Engineer: The target is a DUF4097 domain-containing protein: MPTFDTPAPVRVVLNLMFGQVRIAASDRAETTVEAYPRDSDDQDDVQAAEQLRIEYADGWLLVNVPEPGGSGGAVIVVIAVPTGSSLHGRGMAADFLAVGELGECQLSTGLGRIGLDRTGSLQLTSSLGDITVGRAAGSVEATANRGNVHLRQVEGWATIRAMGDGDATVGKVRGVARMHTEKGAIRISRAHTDVEARTTQGGIDIGEVARGTVVAVTTFGNIRIGVAETTSARLSLDSAAGTVYTSLALLAAWEQADEFVRVQARTVIGDVVVERSCAE

The starting design is a 70-residue minibinder: SIKVKARKDPDGYLVYTFTDDGNTAIVRLRAGRSPIVPVTARDKDGNKTTREANFYDPNDVDRTLRELGF

Predicted complex (target, then binder):
Amino acid sequence: MPTFDTPAPVRVVLNLMFGQVRIAASDRAETTVEAYPRDSDDQDDVQAAEQLRIEYADGWLLVNVPEPGGSGGAVIVVIAVPTGSSLHGRGMAADFLAVGELGECQLSTGLGRIGLDRTGSLQLTSSLGDITVGRAAGSVEATANRGNVHLRQVEGWATIRAMGDGDATVGKVRGVARMHTEKGAIRISRAHTDVEARTTQGGIDIGEVARGTVVAVTTFGNIRIGVAETTSARLSLDSAAGTVYTSLALLAAWEQADEFVRVQARTVIGDVVVERSCAE
Amino acid sequence: SIKVKARKDPDGYLVYTFTDDGNTAIVRLRAGRSPIVPVTARDKDGNKTTREANFYDPNDVDRTLRELGF
Repeated sequence: MPTFDTPAPVRVVLNLMFGQVRIAASDRAETTVEAYPRDSDDQDDVQAAEQLRIEYADGWLLVNVPEPGGSGGAVIVVIAVPTGSSLHGRGMAADFLAVGELGECQLSTGLGRIGLDRTGSLQLTSSLGDITVGRAAGSVEATANRGNVHLRQVEGWATIRAMGDGDATVGKVRGVARMHTEKGAIRISRAHTDVEARTTQGGIDIGEVARGTVVAVTTFGNIRIGVAETTSARLSLDSAAGTVYTSLALLAAWEQADEFVRVQARTVIGDVVVERSCAE
Repeated sequence: SIKVKARKDPDGYLVYTFTDDGNTAIVRLRAGRSPIVPVTARDKDGNKTTREANFYDPNDVDRTLRELGF
């Protein structure tokens, strides 16, 4: 088992073909890398794990498949790094899974899921598979071409594409949120500022928006937008074949609004509802 | 919705089968030659079409699946 002295965060670079990467970030001064066959009874998997190149120099950890001509096996790569370590990786058909706090992550996989815990800024792409992030302390660009994208909390801006039947869900977002689906739902629990949410065959639910501009557009689906209790709103709402409802006259008559939001919401078949968010 | 199944065939290839509304696409993956992998689709009428995709590029994979009707 390779072990390296790493008193400071490291930069991890992964260039893999098939399998799964499991990363644990913690308060540590060592980095360890282990490679296992996905199936120890599969000789291709055994050879793939044995042929994996693991190199460390000058704060860089490199984990690479060998040149062409290697086995077609799948590997499980288990990495332990210091908190704040960055991650740059790609796989043809690989999952990337992490626990603990990483720094910047840039990950892509042709097939497979990406699951991260706490991170800095993110650039994540999968053609088939879900993307899940606990908390990003920076900005997020995430595309699941065929899968769900779920981000619990984003401190920066978020650009999210969950295409095919995939849903896009964000708990809380501090910066600008741009969310696109095709046949899936778009859900945001709390948005601090600007939201652009677009789908075709899905509903859009924004639990609360505090300020800025909200653009919500679908063709077949309902739109619900909650406006924060002390935010004044200007609305432009449209539904070709459904109802439009609003109940924003809930500010106390003598109170001045703390913030302002402009809401543009449009569907063809579905209802549009803009109302005061529930007190929390 | 697209259903995906994965299996290991007797030749050691990792085989993904994508199914959507009676159409299927099959991807056979094995290291040692190229990240550019054939994707073969069969429609409801039994017609086969094959395209290639670079599996290190998830957007190329997506474009290829969409060209095959997925």

Where do they meet?

Analyst: Binder strands, loops and a helix cover target strands and neighbouring loops. The target offers nonpolar M17, F18, M92, L111 and L128, acidic D42, D44 and D45, and basic R38 and R146. All structures and binding effects here are computed, not measured.

Engineer: What does L14F/I26T/V61I/F70L do to binding?

Analyst: It greatly strengthens predicted binding, making this mutant the running best. On binder strand 2, L14 only grazes target R38, whereas F14 rests against target F18, G73 and A74. Helix residue I61 keeps target S127 and adds G110. Binder position 26 still has no steady contact, and 70 keeps its backbone hydrogen bond to target R146. Fuller packing plausibly outweighs a lost backbone bond between binder F55 and target G110, though no swap is isolated.

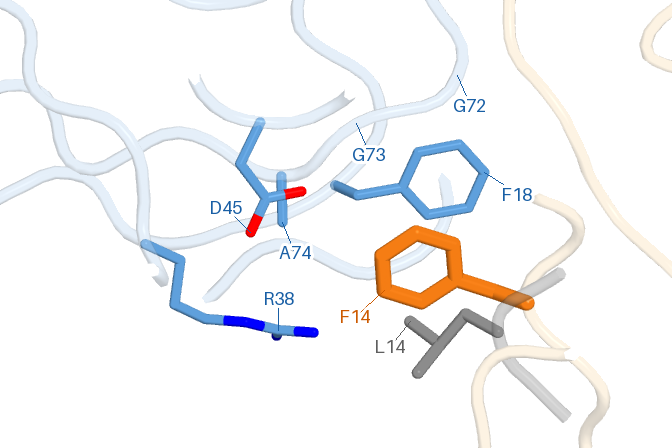
L14F near target F18, R38, G73 and A74, with the old side chain gray, the new orange and target residues blue. Throughout, dashed lines are the polar contacts of just the one model drawn; only those that persist from model to model count as bonds in the text.

Engineer: Would the A31S/L70Y mutant bind less well than the running best?

Analyst: Yes, far less well, by prediction. Binder loop position 31 trades target M17 for S71 while keeping G72, and binder Y70 retains the backbone bond. Losing nonpolar contact may hurt, but these small shifts hardly explain the drop.

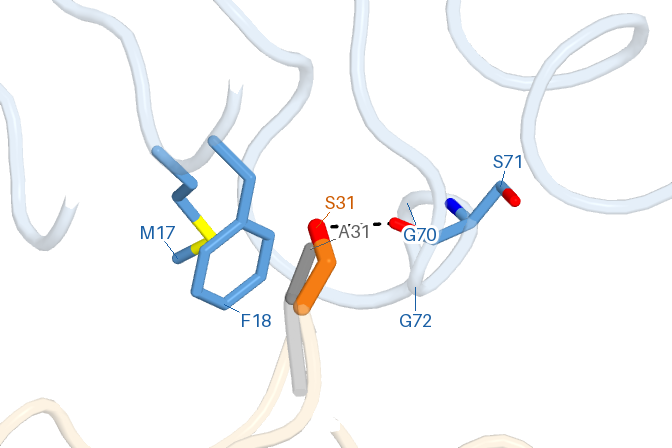
A31S beside target M17, S71 and G72.

Engineer: Relative to the running best, would S1K/V4W/Y56D/L70Y be expected to raise or lower binding?

Analyst: Lower it sharply, most likely, and no reliable pose emerges. Beforehand, binder S1 touches target D165, binder V4 meets target L128, and binder loop residue Y56 lies across target M17, R90, G91 and M92. Aspartate cannot supply that broad surface, and tryptophan may crowd valine's place.

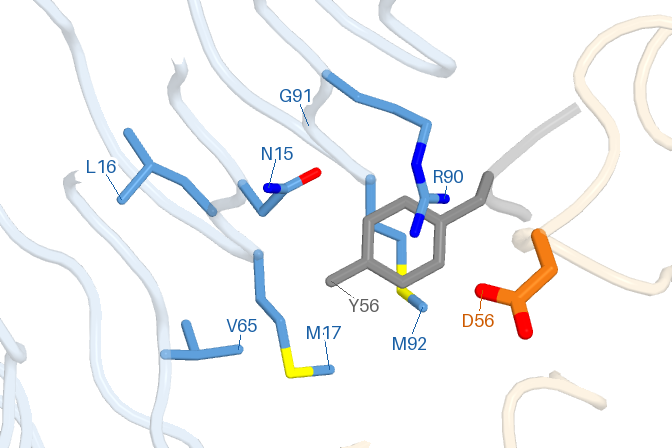
Y56D among target L16, M17, R90, G91 and M92.

Engineer: I only have budget for mutants that improve binding. Does K8E/N59S/I61L/L65P qualify?

Analyst: It doesn't; predicted binding falls steeply, with no dependable placement. K8, on binder strand 1, forms salt bridges with target D42, D44 and D45, which would probably repel glutamate. In the binder helix, the swaps risk N59's hydrogen bond to target N145 and I61's fit, while proline could distort the backbone.

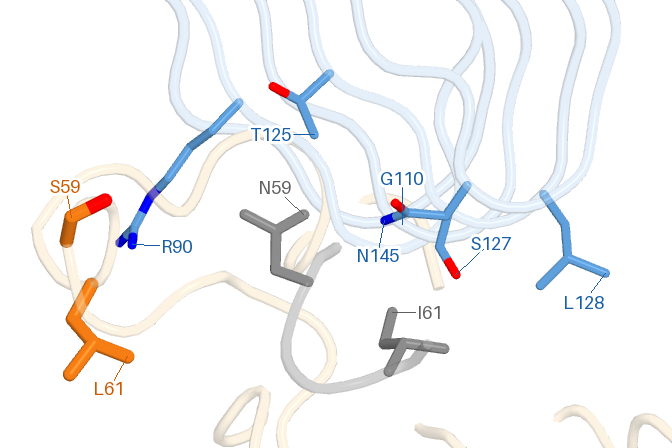
I61L/N59S overlaid on the earlier pose, near target G110, S127 and N145.

Engineer: What does Y16F/L29F do to binding?

Analyst: It weakens modelled binding severely and leaves the pose uncertain. On the binder's strands, Y16 contacts target A93 and L111, and L29 contacts target F18. The missing hydroxyl or the added bulk could be responsible.

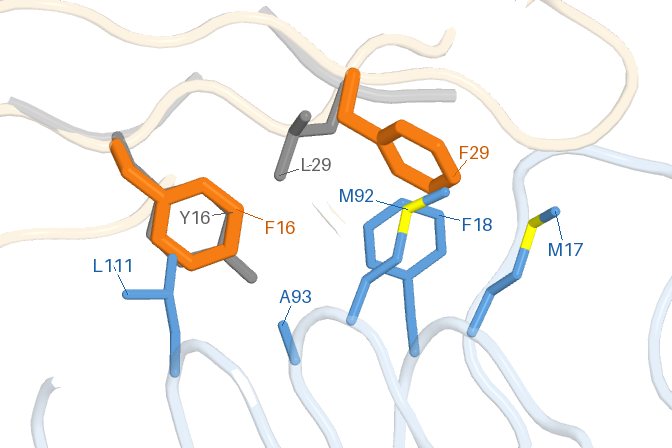
Y16F/L29F overlaid on the earlier pose, near target F18, A93 and L111.

Engineer: Would I2E/L29I/I61Y/L70Q bind less well than the running best?

Analyst: Yes, much less well in the prediction, which settles on no clear arrangement. Binder I2 normally leans on target L128 and R146, so glutamate puts charge into a partly nonpolar contact. Tyrosine may also be too large where binder I61 meets target G110 and S127.

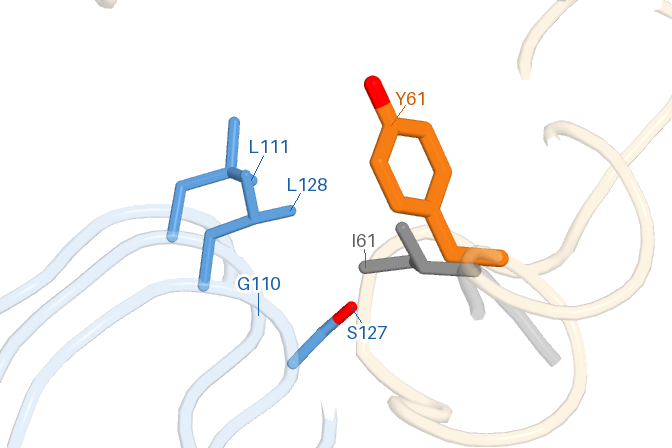
I61Y overlaid on the earlier pose, by target G110, L111, S127 and L128.

Engineer: Should F18Y/Y56I/D62Q/R66P raise or lower binding?

Analyst: It is expected to lower it greatly, with no trustworthy pose. The binder helix loses the charges pairing D62 with target R146 and R66 with target E182. The binder also loses its Y56 ring and gains a hydroxyl where its F18 meets target L111 and L128. Any of these could contribute.

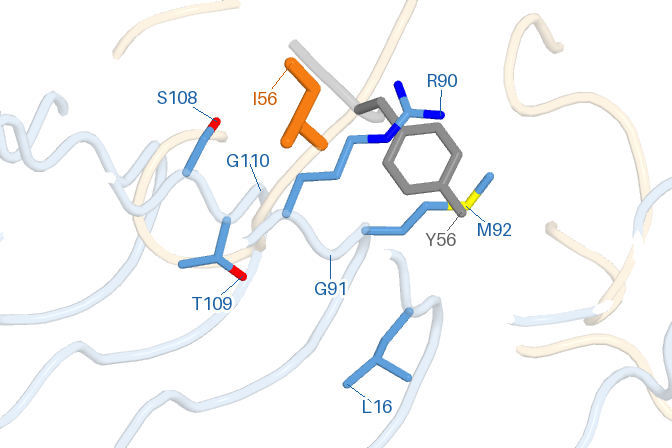
Y56I overlaid on the earlier pose, by target R90, G91 and M92.

Engineer: Does K8R/D62S earn a place in my budget?

Analyst: It doesn't; computed binding is about flat, so neither swap is kept. Binder R8 preserves the salt bridges and adds a hydrogen bond to target G72's backbone. Binder S62 exchanges the bridge to target R146 for a hydrogen bond to target S127, while binder P58 loses its backbone bonds to the target. Gains and losses may cancel.

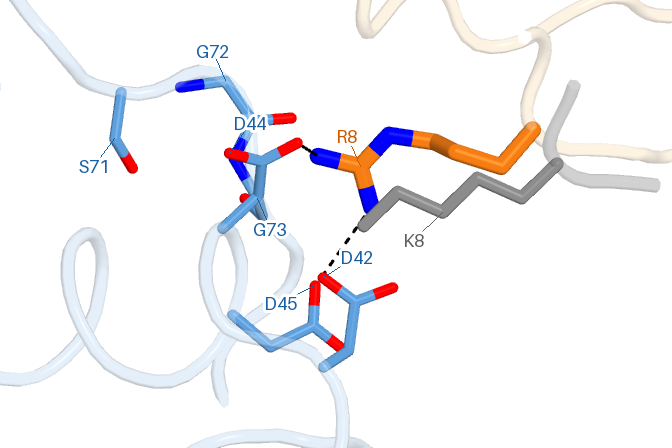
K8R beside target D42, D44, D45 and G72.

Engineer: What does Y56D/N59L do to binding?

Analyst: It weakens predicted binding drastically, and the new contacts are uncertain. Leucine's side chain cannot hydrogen-bond to target N145, and the binder again loses its ring against target M92. That implicates binder Y56, although it has not been changed alone.

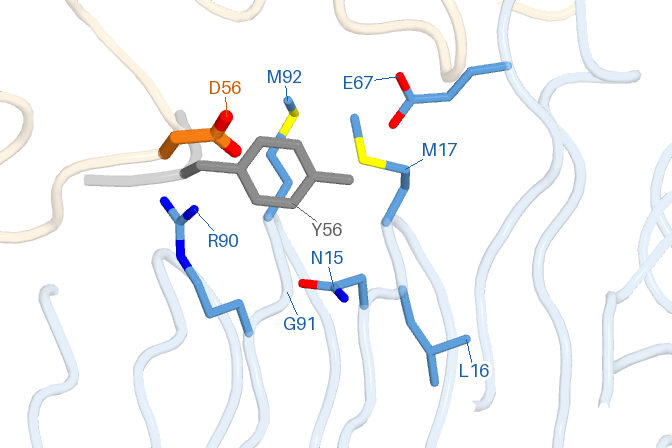
Y56D near target M17, R90, G91 and M92.

Engineer: Would A6E/P10S bind less well than the running best?

Analyst: No, it is predicted to bind better and becomes the running best. Neither original residue touches the target steadily. Now E6, on binder strand 1, forms a salt bridge with target R38, while loop residue S10 still has no steady partner. Binder Y56 loses its hydrogen bond to target L16's backbone. The new charge pair probably explains the gain, but the swaps come together.

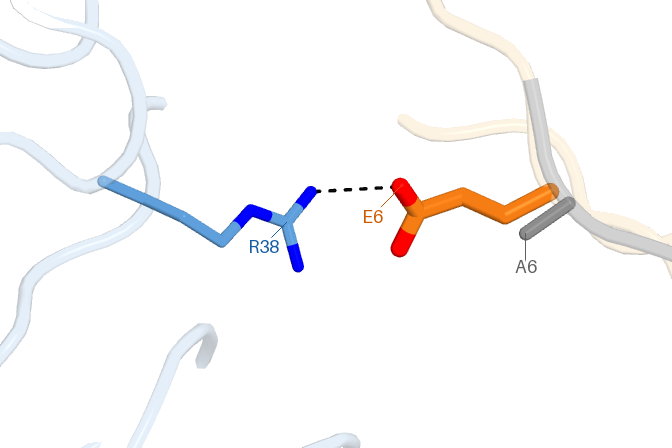
A6E beside target R38.

Engineer: Against that design, would I2S/F18I/G32H/P35L be expected to raise or lower binding?

Analyst: Lower it substantially, the prediction says. Binder S2 hydrogen-bonds to target R146 but gives up packing against target L128. Binder I18 keeps target L128 and loses L111. Binder loop positions 32 and 35 have little contact before or after, so poorer coverage of the target leucines seems the likelier cause.

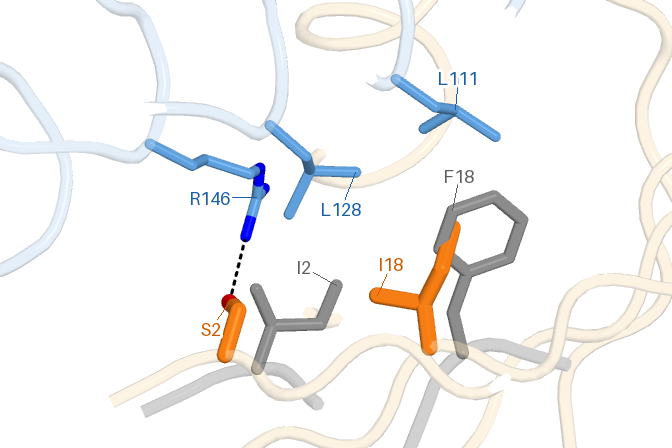
I2S/F18I near target L111, L128 and R146.

Engineer: Does E6R/L65R qualify as an improvement worth funding?

Analyst: It doesn't; modelled binding plunges, without a convincing pose. Binder R6 would face target R38, and helix position 65 lies at the fringe of target L128 and R146. Both swaps could introduce repulsion between positive charges.

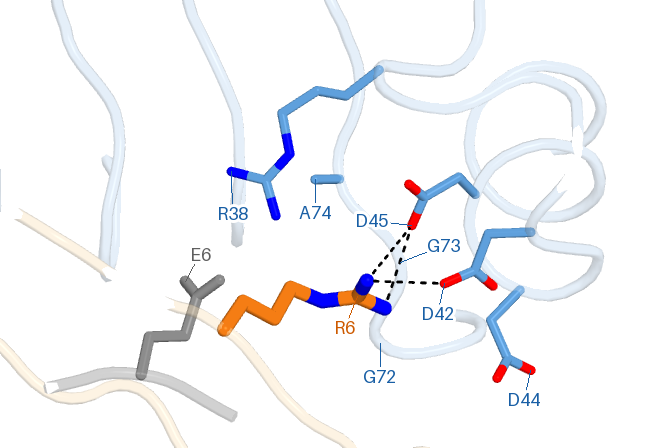
E6R near target R38, D42, D44 and D45.

Engineer: What does V4A/E6D do to binding?

Analyst: It greatly weakens predicted binding. On binder strand 1, D6 still pairs with target R38, but A4 only brushes target L128, where valine sits firmly. Binder P58 also loses target S108 and T109. The shorter side chains may loosen packing and shift the binder.

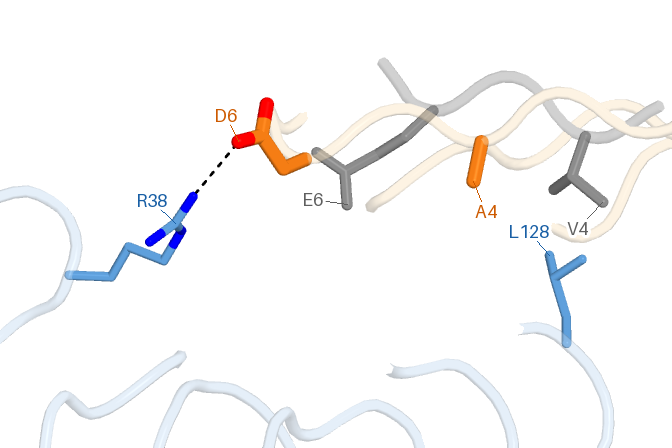
V4A/E6D near target L128 and R38, with the old binder overlaid on the new pose.

Engineer: Would F18Q/R30M bind less well than the running best?

Analyst: Yes, far less well as computed, with no secure placement. Binder loop residue R30 only skims the target, whereas binder F18 covers target L111 and L128. Polar glutamine is probably a poor partner for those leucines.

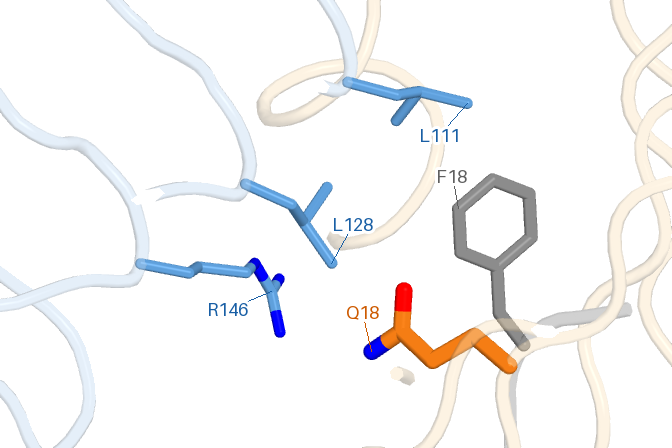
F18Q overlaid on the earlier pose, by target L111, L128 and R146.

Engineer: Would A31Q/P58S be expected to raise or lower binding?

Analyst: Lower it, according to the prediction. Binder Q31 keeps target M17 and adds V65, G70 and G72. In the binder helix, S58 hydrogen-bonds to target T109's backbone but loses proline's packing against target S108, T109 and T125. The added contacts apparently fail to compensate.

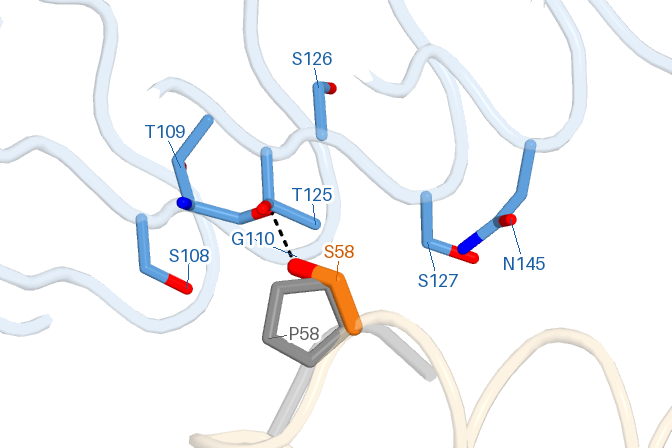
P58S among target S108, T109, T125, S126 and S127.

Engineer: Which design comes out best overall?

Analyst: The one carrying A6E/P10S/L14F/I26T/V61I/F70L, predicted to bind far better than the start, with a confidently modelled interface: SIKVKERKDSDGYFVYTFTDDGNTATVRLRAGRSPIVPVTARDKDGNKTTREANFYDPNDIDRTLRELGL

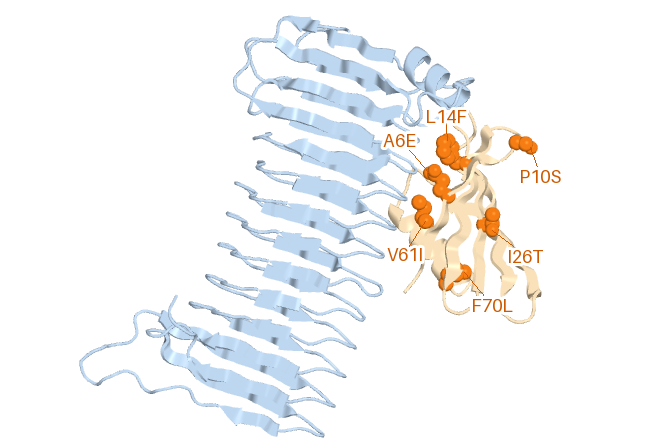
The final complex, with the target pale blue, the binder pale orange and side chains changed from the start as orange spheres.

Engineer: What does this target want from a binder?

Analyst: The predictions favor broad nonpolar packing with matched charges, though grouped swaps make each position's role an inference. Aromatic binder residues suit this surface: F14 against target F18, Y16 and F55 against target L111, F18 across target L111 and L128, and Y56 over target R90 to M92. Branched binder I2 and V4 cover target L128, while binder P58 and I61 fit around target S127.

They also favor glutamate at binder position 6, facing target R38, and lysine or arginine at 8, facing the target's aspartates. The salt bridge from binder D62 appears replaceable, at least alongside K8R. Avoid reversing the charges at 6 and 8, shrinking the packing residues or making them polar, and adding prolines within the helix.